Side-chain changes in an antibody Fv directed at an anti-sigma factor antagonist

The target is an anti-sigma factor antagonist from Clostridia, or possibly one domain of it. The site is mostly helical and combines exposed hydrophobic side chains with charged ones. Nothing here has been checked by experiment: all structures and outcomes are model predictions.

Target sequence: MLNIEKITEDGVLTVLLDGKLDTGTTPELSAAVENDAETAEKIIIDMENLKYISSAGLRLLLSLHKKMMPKEGLIIKNVNETNMEIFEFTGFADILNIE

Starting Fv: VH: EVKLVESGGGLVQPGGSLSLSCAASGFTFSEYLMTWVRQPPGKALEWLALITSKKFGDTTEYSASVKGRFTISRDNSQSILYLQMNALRAEDSATYYCTRSKGFGTGFDYWGQGTTLTVSS VL: DIQMTQSPASLSVSVGETVTITCRATKNINGFLAWYQQKQGRSPQLLVYAADFLADGVPSRFSGSGSGTQFSLRINSLQSEDFGNYYCQHTDSVPLTFGGGTKLEIK

Folding the sequences together gives this model.
Amino acid sequence: MLNIEKITEDGVLTVLLDGKLDTGTTPELSAAVENDAETAEKIIIDMENLKYISSAGLRLLLSLHKKMMPKEGLIIKNVNETNMEIFEFTGFADILNIE
Amino acid sequence: EVKLVESGGGLVQPGGSLSLSCAASGFTFSEYLMTWVRQPPGKALEWLALITSKKFGDTTEYSASVKGRFTISRDNSQSILYLQMNALRAEDSATYYCTRSKGFGTGFDYWGQGTTLTVSS
Amino acid sequence: DIQMTQSPASLSVSVGETVTITCRATKNINGFLAWYQQKQGRSPQLLVYAADFLADGVPSRFSGSGSGTQFSLRINSLQSEDFGNYYCQHTDSVPLTFGGGTKLEIK
């Protein structure tokens, strides 16, 4: 289960994730941010309440990262210890901007 | 400068054993996932084994073709990767490469020059 | 285990042409696909990781694309130094299987 909350302010899209970002829920996030990502100058993904991220979820974050590279970028915030280990295990902690 | 140097290749009879080593320098060896990949003459690359970084417990995985016969290990204090090869067969004849990765998603960015094993039939 | 089918097995093309090499996985690999170049007598070199991220120092005429089970490596404006063998590899799960390779010959 994934709950997605979006806040747009001054060209910044903040996305609050609650639950799990996995193969089953990744399409929900993709659809939820598709149009907003086109107009946003910056995306912040808040993972404070995200318990788990899978390979599918990681791939979506990388896709958004690449899409936002010509703009103000993608920032990932509030990553828990479990998910930070997943970012590190995949090597993506060195690619993604994690605050 | 990142360097990986394999050694220990040679000529071995079927059923024999051989140990390969890979000396690493120019990076913090213990932070990297390390792997062995082989290439028979004129053929494709074949992944053999990996060992995770120290943070992830030096955990090992093997391809089905070598599991039970080959053992990957590392000495993080000396920055050396090893491959112990037992029960060698003619089809193990290949050039053996060591290579590193920061993690599964970032590919294998530095490769050694390779060391050649020939198993006489 | 995930198998990688790479095509074509070989190509002969001229300098300045555009080349596309494809790689197909038997299961979704979530974009965890790398491309390598191997010149004759040399070690492989990483070109692309995570399907479409270019490795450091790789010329911009190389690009990767694809998702799910279908992936491509594109070389624009082929140069004489680009000949050799090209391999894809998935890194989604062990075994970290390579494709069978594509031999690129320059005429």
């Amino acid at each position: 289960m994934l709950n997605i909350e979006k806040i747009t302010e001054d060209g910044v899209l903040t996305v609050l994730l609650d639950g799990k970002l996995d193969t089953g829920t990744t399409p929900e996030l993709s659809a939820a941010v598709e149009n907003d990502a086109e107009t946003a100058e910056k995306i912040i993904i808040d993972m404070e309440n995200l318990k788990y991220i899978s390979s599918a979820g990681l791939r979506l974050l990388l896709s958004l990262h690449k899409k936002m590279m010509p703009k103000e970028g993608l920032i990932i915030k509030n990553v828990n210890e479990t998910n930070m280990e997943i970012f590190e295990f995949t090597g993506f902690a060195d690619i993604l901007n994690i605050e | 400068e990142v360097k990986l140097v394999e050694s220990g290749g040679g000529l071995v009879q079927p059923g024999g054993s051989l140990s390969l080593s890979c000396a690493a320098s120019g990076f913090t060896f213990s932070e990297y996932l390390m792997t062995w990949v082989r290439q028979p003459p004129g053929k494709a690359l074949e992944w053999l084994a990996l060992i995770t970084s120290k943070k992830f417990g030096d955990t090992t995985e093997y391809s089905a073709s070598v599991k039970g016969r080959f053992t990957i290990s590392r000495d993080n204090s000396q920055s050396i990767l090893y491959l112990q090869m037992n029960a060698l067969r003619a089809e193990d004849s290949a050039t053996y490469y060591c290579t590193r990765s920061k993690g599964f998603g970032t590919g294998f960015d530095y490769w050694g020059q390779g060391t050649t094993l020939t198993v006489s039939s | 285990d995930i198998q990688m089918t790479q095509s074509p097995a070989s190509l002969s093309v001229s300098v300045g042409e555009t080349v596309t090499i494809t790689c197909r996985a038997t299961k979704n690999i979530n974009g965890f696909l790398a491309w390598y170049q191997q010149k004759q007598g040399r070690s492989p070199q990483l070109l692309v990781y995570a399907a479409d991220f270019l490795a450091d120092g790789v010329p911009s005429r190389f690009s990767g694309s694809g998702s799910g089970t279908q992936f491509s490596l594109r070389i624009n404006s082929l140069q004489s130094e680009d000949f050799g063998n090209y391999y894809c590899q998935h890194t989604d799960s062990v075994p970290l299987t390579f494709g069978g390779g594509t031999k690129l010959e320059i005429k």

Numbering runs sequentially along each chain rather than following an antibody scheme, and binder residues are marked VH or VL. The target presents a helical stretch from Ser55 to Met69, another from Glu85 to Thr90, and a loop carrying Gly91, Phe92 and Ile95. VL covers the first stretch, VH covers the second, and both reach the loop. Each round is compared with the baseline, the best design so far.

Round 1. VH G105R changes a CDR-H3 glycine whose backbone hydrogen-bonds to that of target Thr90. The variant is predicted to bind better and becomes the baseline. VH Arg105 keeps that bond, lies against target Thr90 and Phe92, and hydrogen-bonds to target Ser55. Arginine probably suits the spot because its long stem covers nonpolar surface while its tip reaches a polar partner. Other contacts shift too: VL Gly31 gains a backbone hydrogen bond to target Arg59, while VL Asp52 loses its salt bridge to target Lys66.

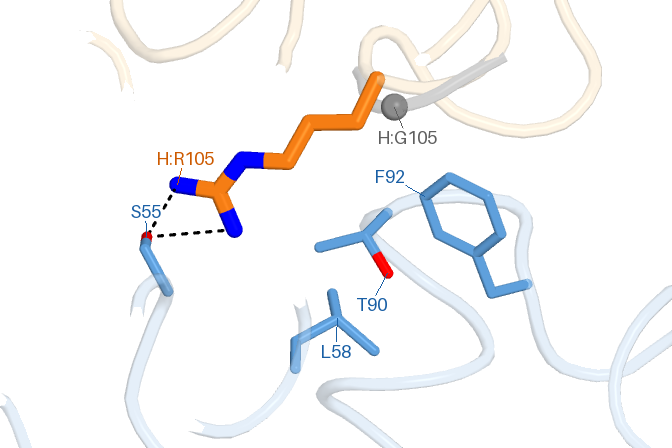
VH G105R beside target Ser55, Leu58, Thr90 and Phe92, with the old residue gray, the new one orange and the target blue. In every panel, a dashed line is a polar contact in that particular model; the description keeps to bonds found in a majority of the models.

Round 2. VH F104H replaces a CDR-H3 ring that rests against target Phe89. It is predicted to be a wash, and phenylalanine stays. Histidine meets the same target residue, which suggests that a smaller, more polar ring can do this job.

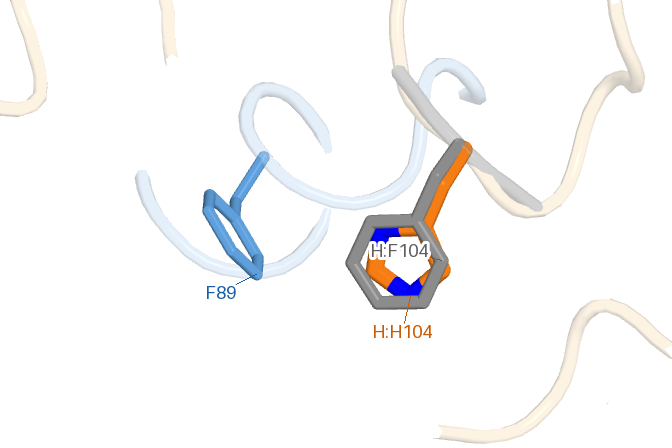
VH F104H next to target Phe89.

Round 3. VH G103L adds a side chain to a CDR-H3 glycine that only grazes target Phe89, Thr90 and Gly91. The prediction places it far below the baseline, and it is dropped. No reliable binding arrangement emerges, so there are no new contacts to read. Leucine may not fit, or the loop may need a backbone shape that favors glycine.

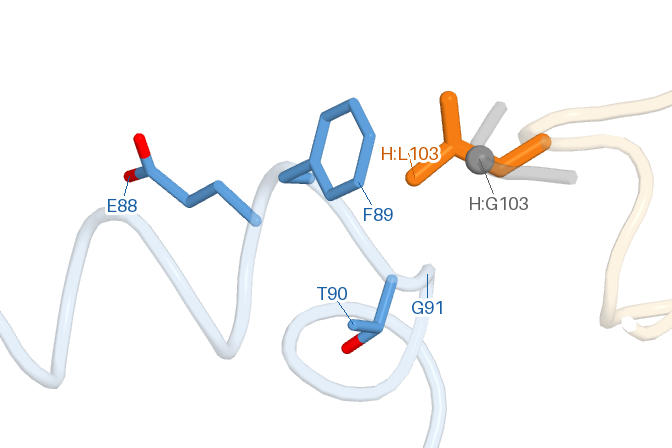
VH G103L with target Glu88, Phe89, Thr90 and Gly91.

Round 4. VH G103N puts a polar residue at the same glycine, just brushing target Phe89 to Gly91. This variant is expected to bind much less tightly than the baseline and is set aside. Its placement on the target is again uncertain. Since asparagine fares like leucine, hydrophobicity alone is unlikely to be the problem.

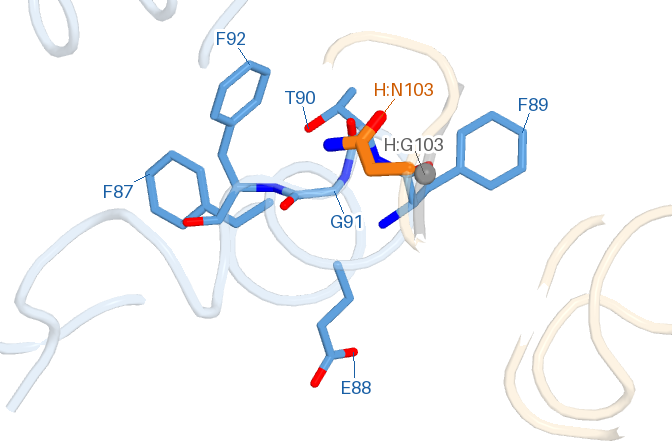
VH G103N, overlaid on the earlier design's pose, with target Phe87 through Phe92.

Round 5. VH F56V comes together with VL N30T. The CDR-H2 phenylalanine lies against target Glu88 and Phe89, and the CDR-L1 asparagine touches target Ser55. The pair is predicted to make the Fv a much poorer binder, and neither change is kept. Both new residues retain those partners, although VL Tyr49 and Ala50 lose touch with target Phe92. Valine may cover less surface than the ring did, but this round cannot divide the blame between the changes.

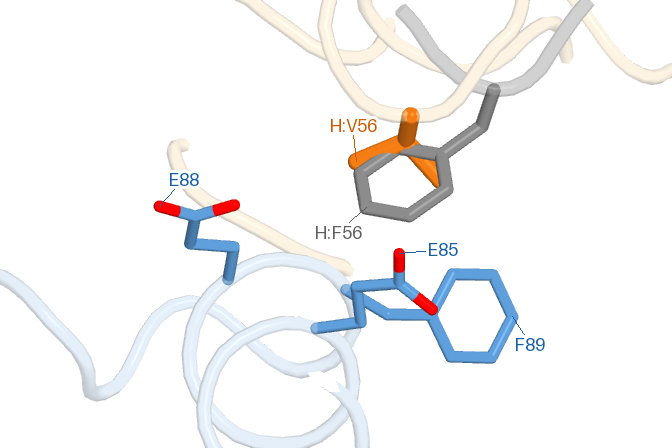
VH F56V near target Glu85, Glu88 and Phe89.

Round 6. VL N30Q lengthens the amide side chain that touches target Ser55. In the model it looks like neither a better nor a worse binder, so asparagine remains. Glutamine still meets target Ser55, suggesting that the exact reach matters little. Elsewhere, VH Phe104 gains a backbone hydrogen bond to target Phe89, VL Phe53 meets target Lys66, and VH Lys102 loses a salt bridge to target Asp94.

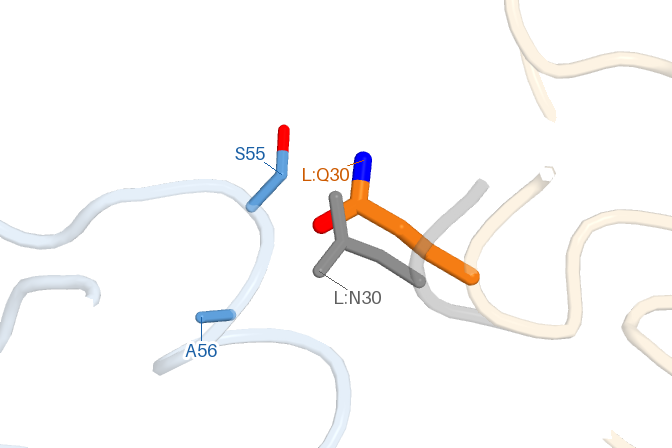
VL N30Q beside target Ser55 and Ala56.

Round 7. VL A50P alters a CDR-L2 alanine that touches target Phe92 and hydrogen-bonds through its backbone to target Arg59. The variant is predicted to bind far worse and is discarded. Proline keeps both interactions, but VL Phe32 loses contact with target Leu58 and Leu62. The rigid proline ring may disturb how the neighboring loops sit, pulling that phenylalanine off its hydrophobic patch.

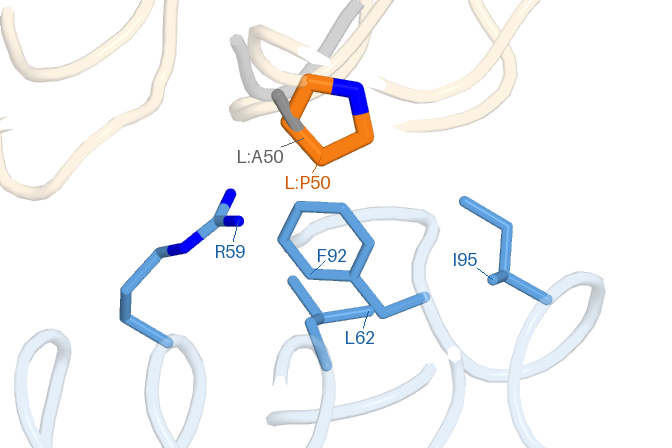
VL A50P among target Arg59, Leu62, Phe92 and Ile95.

Round 8. VH F56M, on its own, swaps the ring lying against target Glu88 and Phe89 for a flexible chain. It is expected to be a setback, and phenylalanine stays. Methionine still reaches target Phe89 but no longer Glu88. Together with round 5, this suggests that a broad, flat ring suits this surface better than an aliphatic side chain.

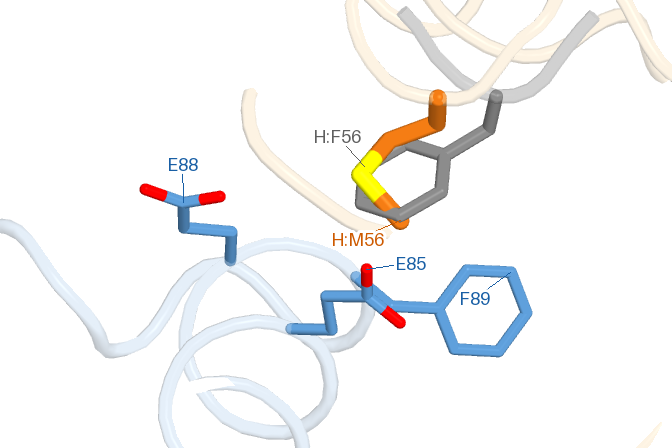
VH F56M near target Glu85, Glu88 and Phe89.

Round 9. VH F108A trims a CDR-H3 residue that has no lasting contact with the target. The prediction puts it above the baseline, and it is carried forward with VH G105R. Alanine makes no steady contact either. The shifts elsewhere match those of round 6, where they brought no benefit, so contacts do not explain the gain. Removing bulk might let CDR-H3 settle differently.

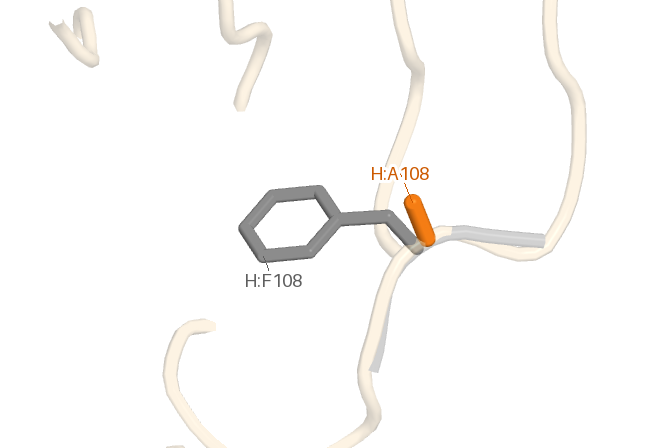
VH F108A, with no target residue close enough to be drawn.

Round 10. VL G31A adds a methyl group to the CDR-L1 glycine whose backbone hydrogen-bonds to target Arg59. This variant is predicted to bind far less tightly than the baseline, and glycine is retained. Alanine touches target Arg59 but forms no hydrogen bond. VL Ala50 also loses its bond to that arginine, and VL Phe32 loses target Leu62. Even a methyl seems enough to crowd the arginine away from its backbone partners.

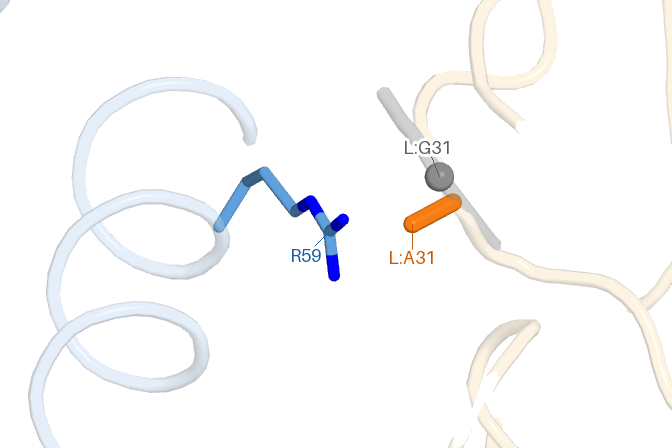
VL G31A next to target Arg59.

Round 11. VH G103L returns, now in the baseline carrying VH Ala108, where the glycine still skims target Phe89, Thr90 and Gly91. It is predicted to make a much poorer binder and is dropped. Once more the complex has no dependable arrangement, so trimming VH position 108 does not appear to make leucine acceptable.

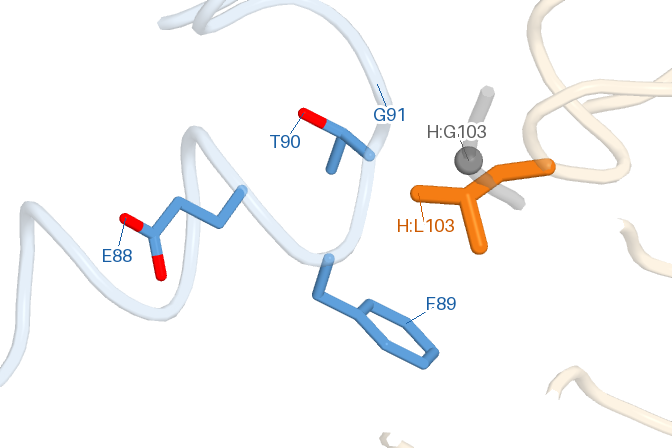
VH G103L in the Fv carrying VH Ala108, with target Glu88 through Gly91.

Round 12. VH G103R places a long, charged side chain at that glycine beside target Phe89 to Gly91. It looks like a far worse binder in the model and is not kept. This variant cannot be placed with confidence either. Hydrophobic, polar and charged replacements all fare alike, pointing to a need for glycine's small size or backbone freedom.

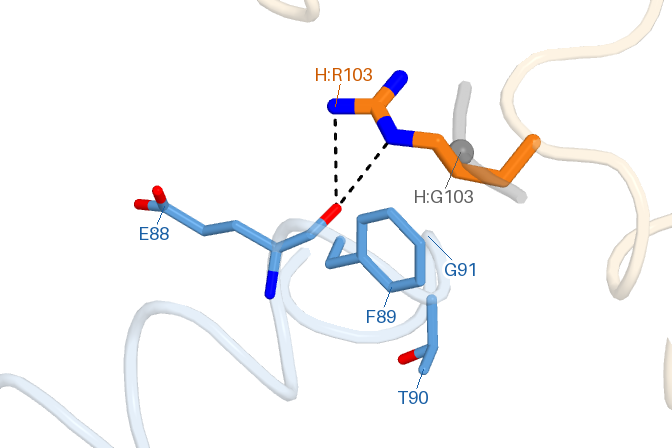
VH G103R with target Glu88, Phe89, Thr90 and Gly91.

Round 13. VL Y49E is paired with VL D52S. The framework tyrosine rests on target Phe92 and Ile95. The CDR-L2 aspartate forms a salt bridge with target Arg59, and both touches target Lys66 and shares a backbone hydrogen bond with it. The variant is predicted to bind worse, and both changes are dropped. Glutamate retains only target Ile95, serine merely touches target Lys66, and VL Phe32 loses target Leu58 and Leu62. Putting a charge on a hydrophobic patch and removing a salt bridge are both plausible costs, but neither is isolated here.

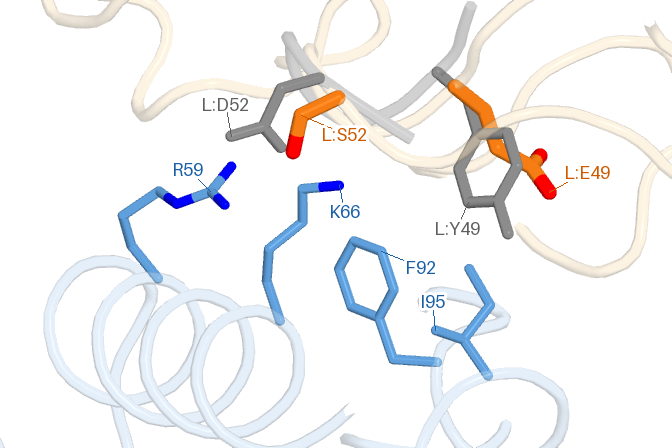
VL Y49E and D52S with target Arg59, Lys66, Phe92 and Ile95.

Round 14. VL N30D gives a negative charge to a residue that, in this baseline, only brushes target Ser55, Ala56 and Arg59. It is expected to make no real difference, so asparagine stays. Aspartate gains a hydrogen bond to target Ser55. That bond may do no more than repay the cost of taking the carboxylate partly out of water.

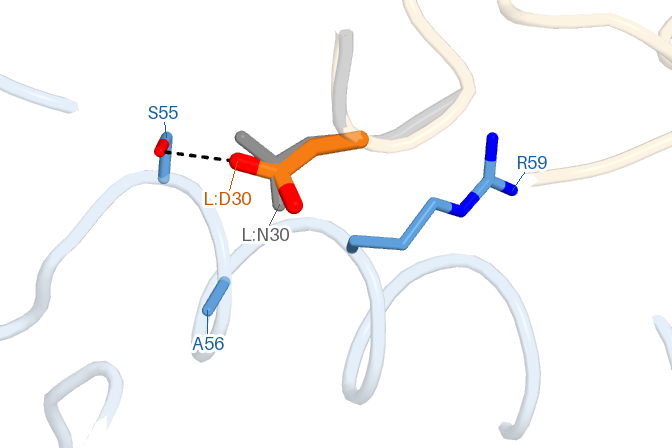
VL N30D beside target Ser55, Ala56 and Arg59.

Round 15. VH K102H replaces a CDR-H3 lysine that now makes only glancing contact with target Glu88 and Gly91. The prediction ranks it below the baseline, and lysine remains. Histidine lies against target Gly91 and Asp94 and hydrogen-bonds to the latter, so the added contacts do not account for the result. Lysine's positive charge may be useful near these acidic residues even without a steady salt bridge.

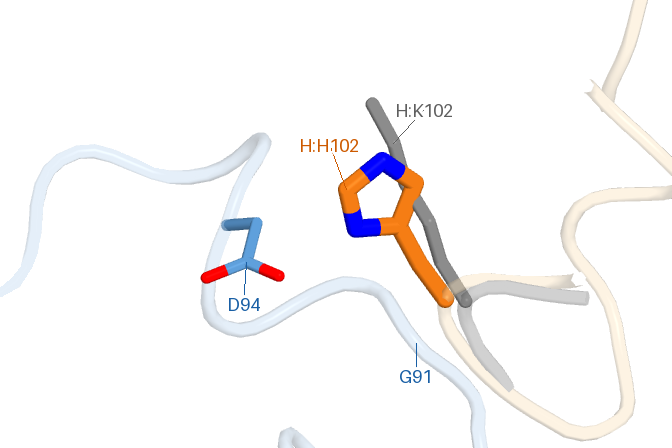
VH K102H near target Gly91 and Asp94.

Round 16. VH F104L is combined with VL D92L. The phenylalanine rests against target Phe89 and hydrogen-bonds to it backbone to backbone, while the CDR-L3 aspartate has no stable target contact. The variant is predicted to bind more tightly than the baseline, and both changes are kept. VH Leu104 preserves both interactions, and VL Leu92 just grazes target Ser55. Leucine might fit target Phe89 more comfortably, or removing a charge at the rim might help, but neither change can take the credit alone.

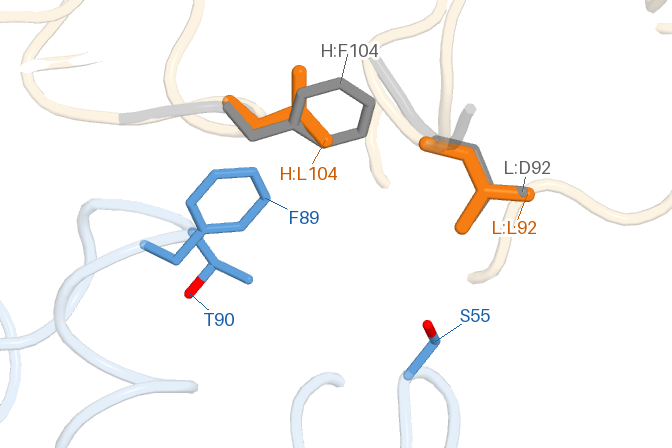
VH F104L and VL D92L with target Ser55, Phe89 and Thr90.

The best design overall carries VH F104L, G105R and F108A with VL D92L. It is predicted to bind far better than the starting Fv, and its interface is modelled with confidence.

Final Fv: VH: EVKLVESGGGLVQPGGSLSLSCAASGFTFSEYLMTWVRQPPGKALEWLALITSKKFGDTTEYSASVKGRFTISRDNSQSILYLQMNALRAEDSATYYCTRSKGLRTGADYWGQGTTLTVSS VL: DIQMTQSPASLSVSVGETVTITCRATKNINGFLAWYQQKQGRSPQLLVYAADFLADGVPSRFSGSGSGTQFSLRINSLQSEDFGNYYCQHTLSVPLTFGGGTKLEIK

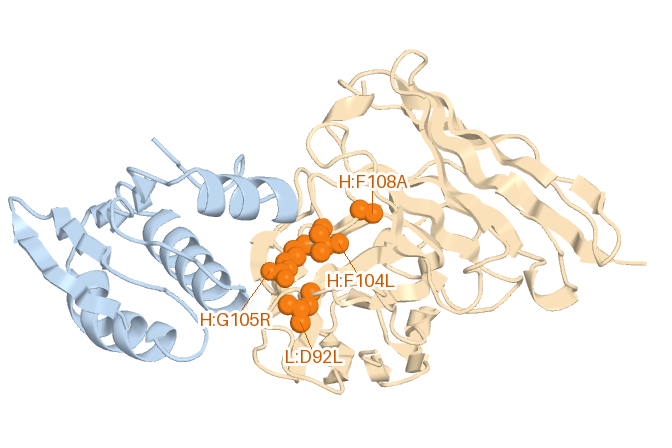
The final complex, with the target pale blue, the Fv pale orange and the side chains that differ from the start shown as orange spheres.

For this target, the predictions favor a CDR-H3 that hydrogen-bonds backbone to backbone with target Phe89 and Thr90. Arginine at VH 105 bridges to target Ser55 and joins VH Thr106 in covering target Phe92. VH 104 meets target Phe89 with phenylalanine, histidine or leucine, whereas VH 56 does best as phenylalanine. Positive charge appears to suit the acidic edge, where VH Lys55 pairs with target Glu88 and lysine is preferred to histidine at VH 102. Away from the target, alanine is favored over phenylalanine at VH 108.

In VL, the favored design lays Phe32, Tyr49 and Phe53 over the hydrophobic surface formed by target Leu58, Leu62, Phe92 and Ile95. It holds target Arg59 with the backbones of VL Gly31 and Ala50 and the charge of VL Asp52. VL 30 accepts asparagine, glutamine or aspartate, and leucine at VL 92 is supported only alongside VH Leu104. The predictions argue against replacing the glycines at VH 103 and VL 31, putting proline at VL 50, or giving up VL Tyr49 and Asp52 together.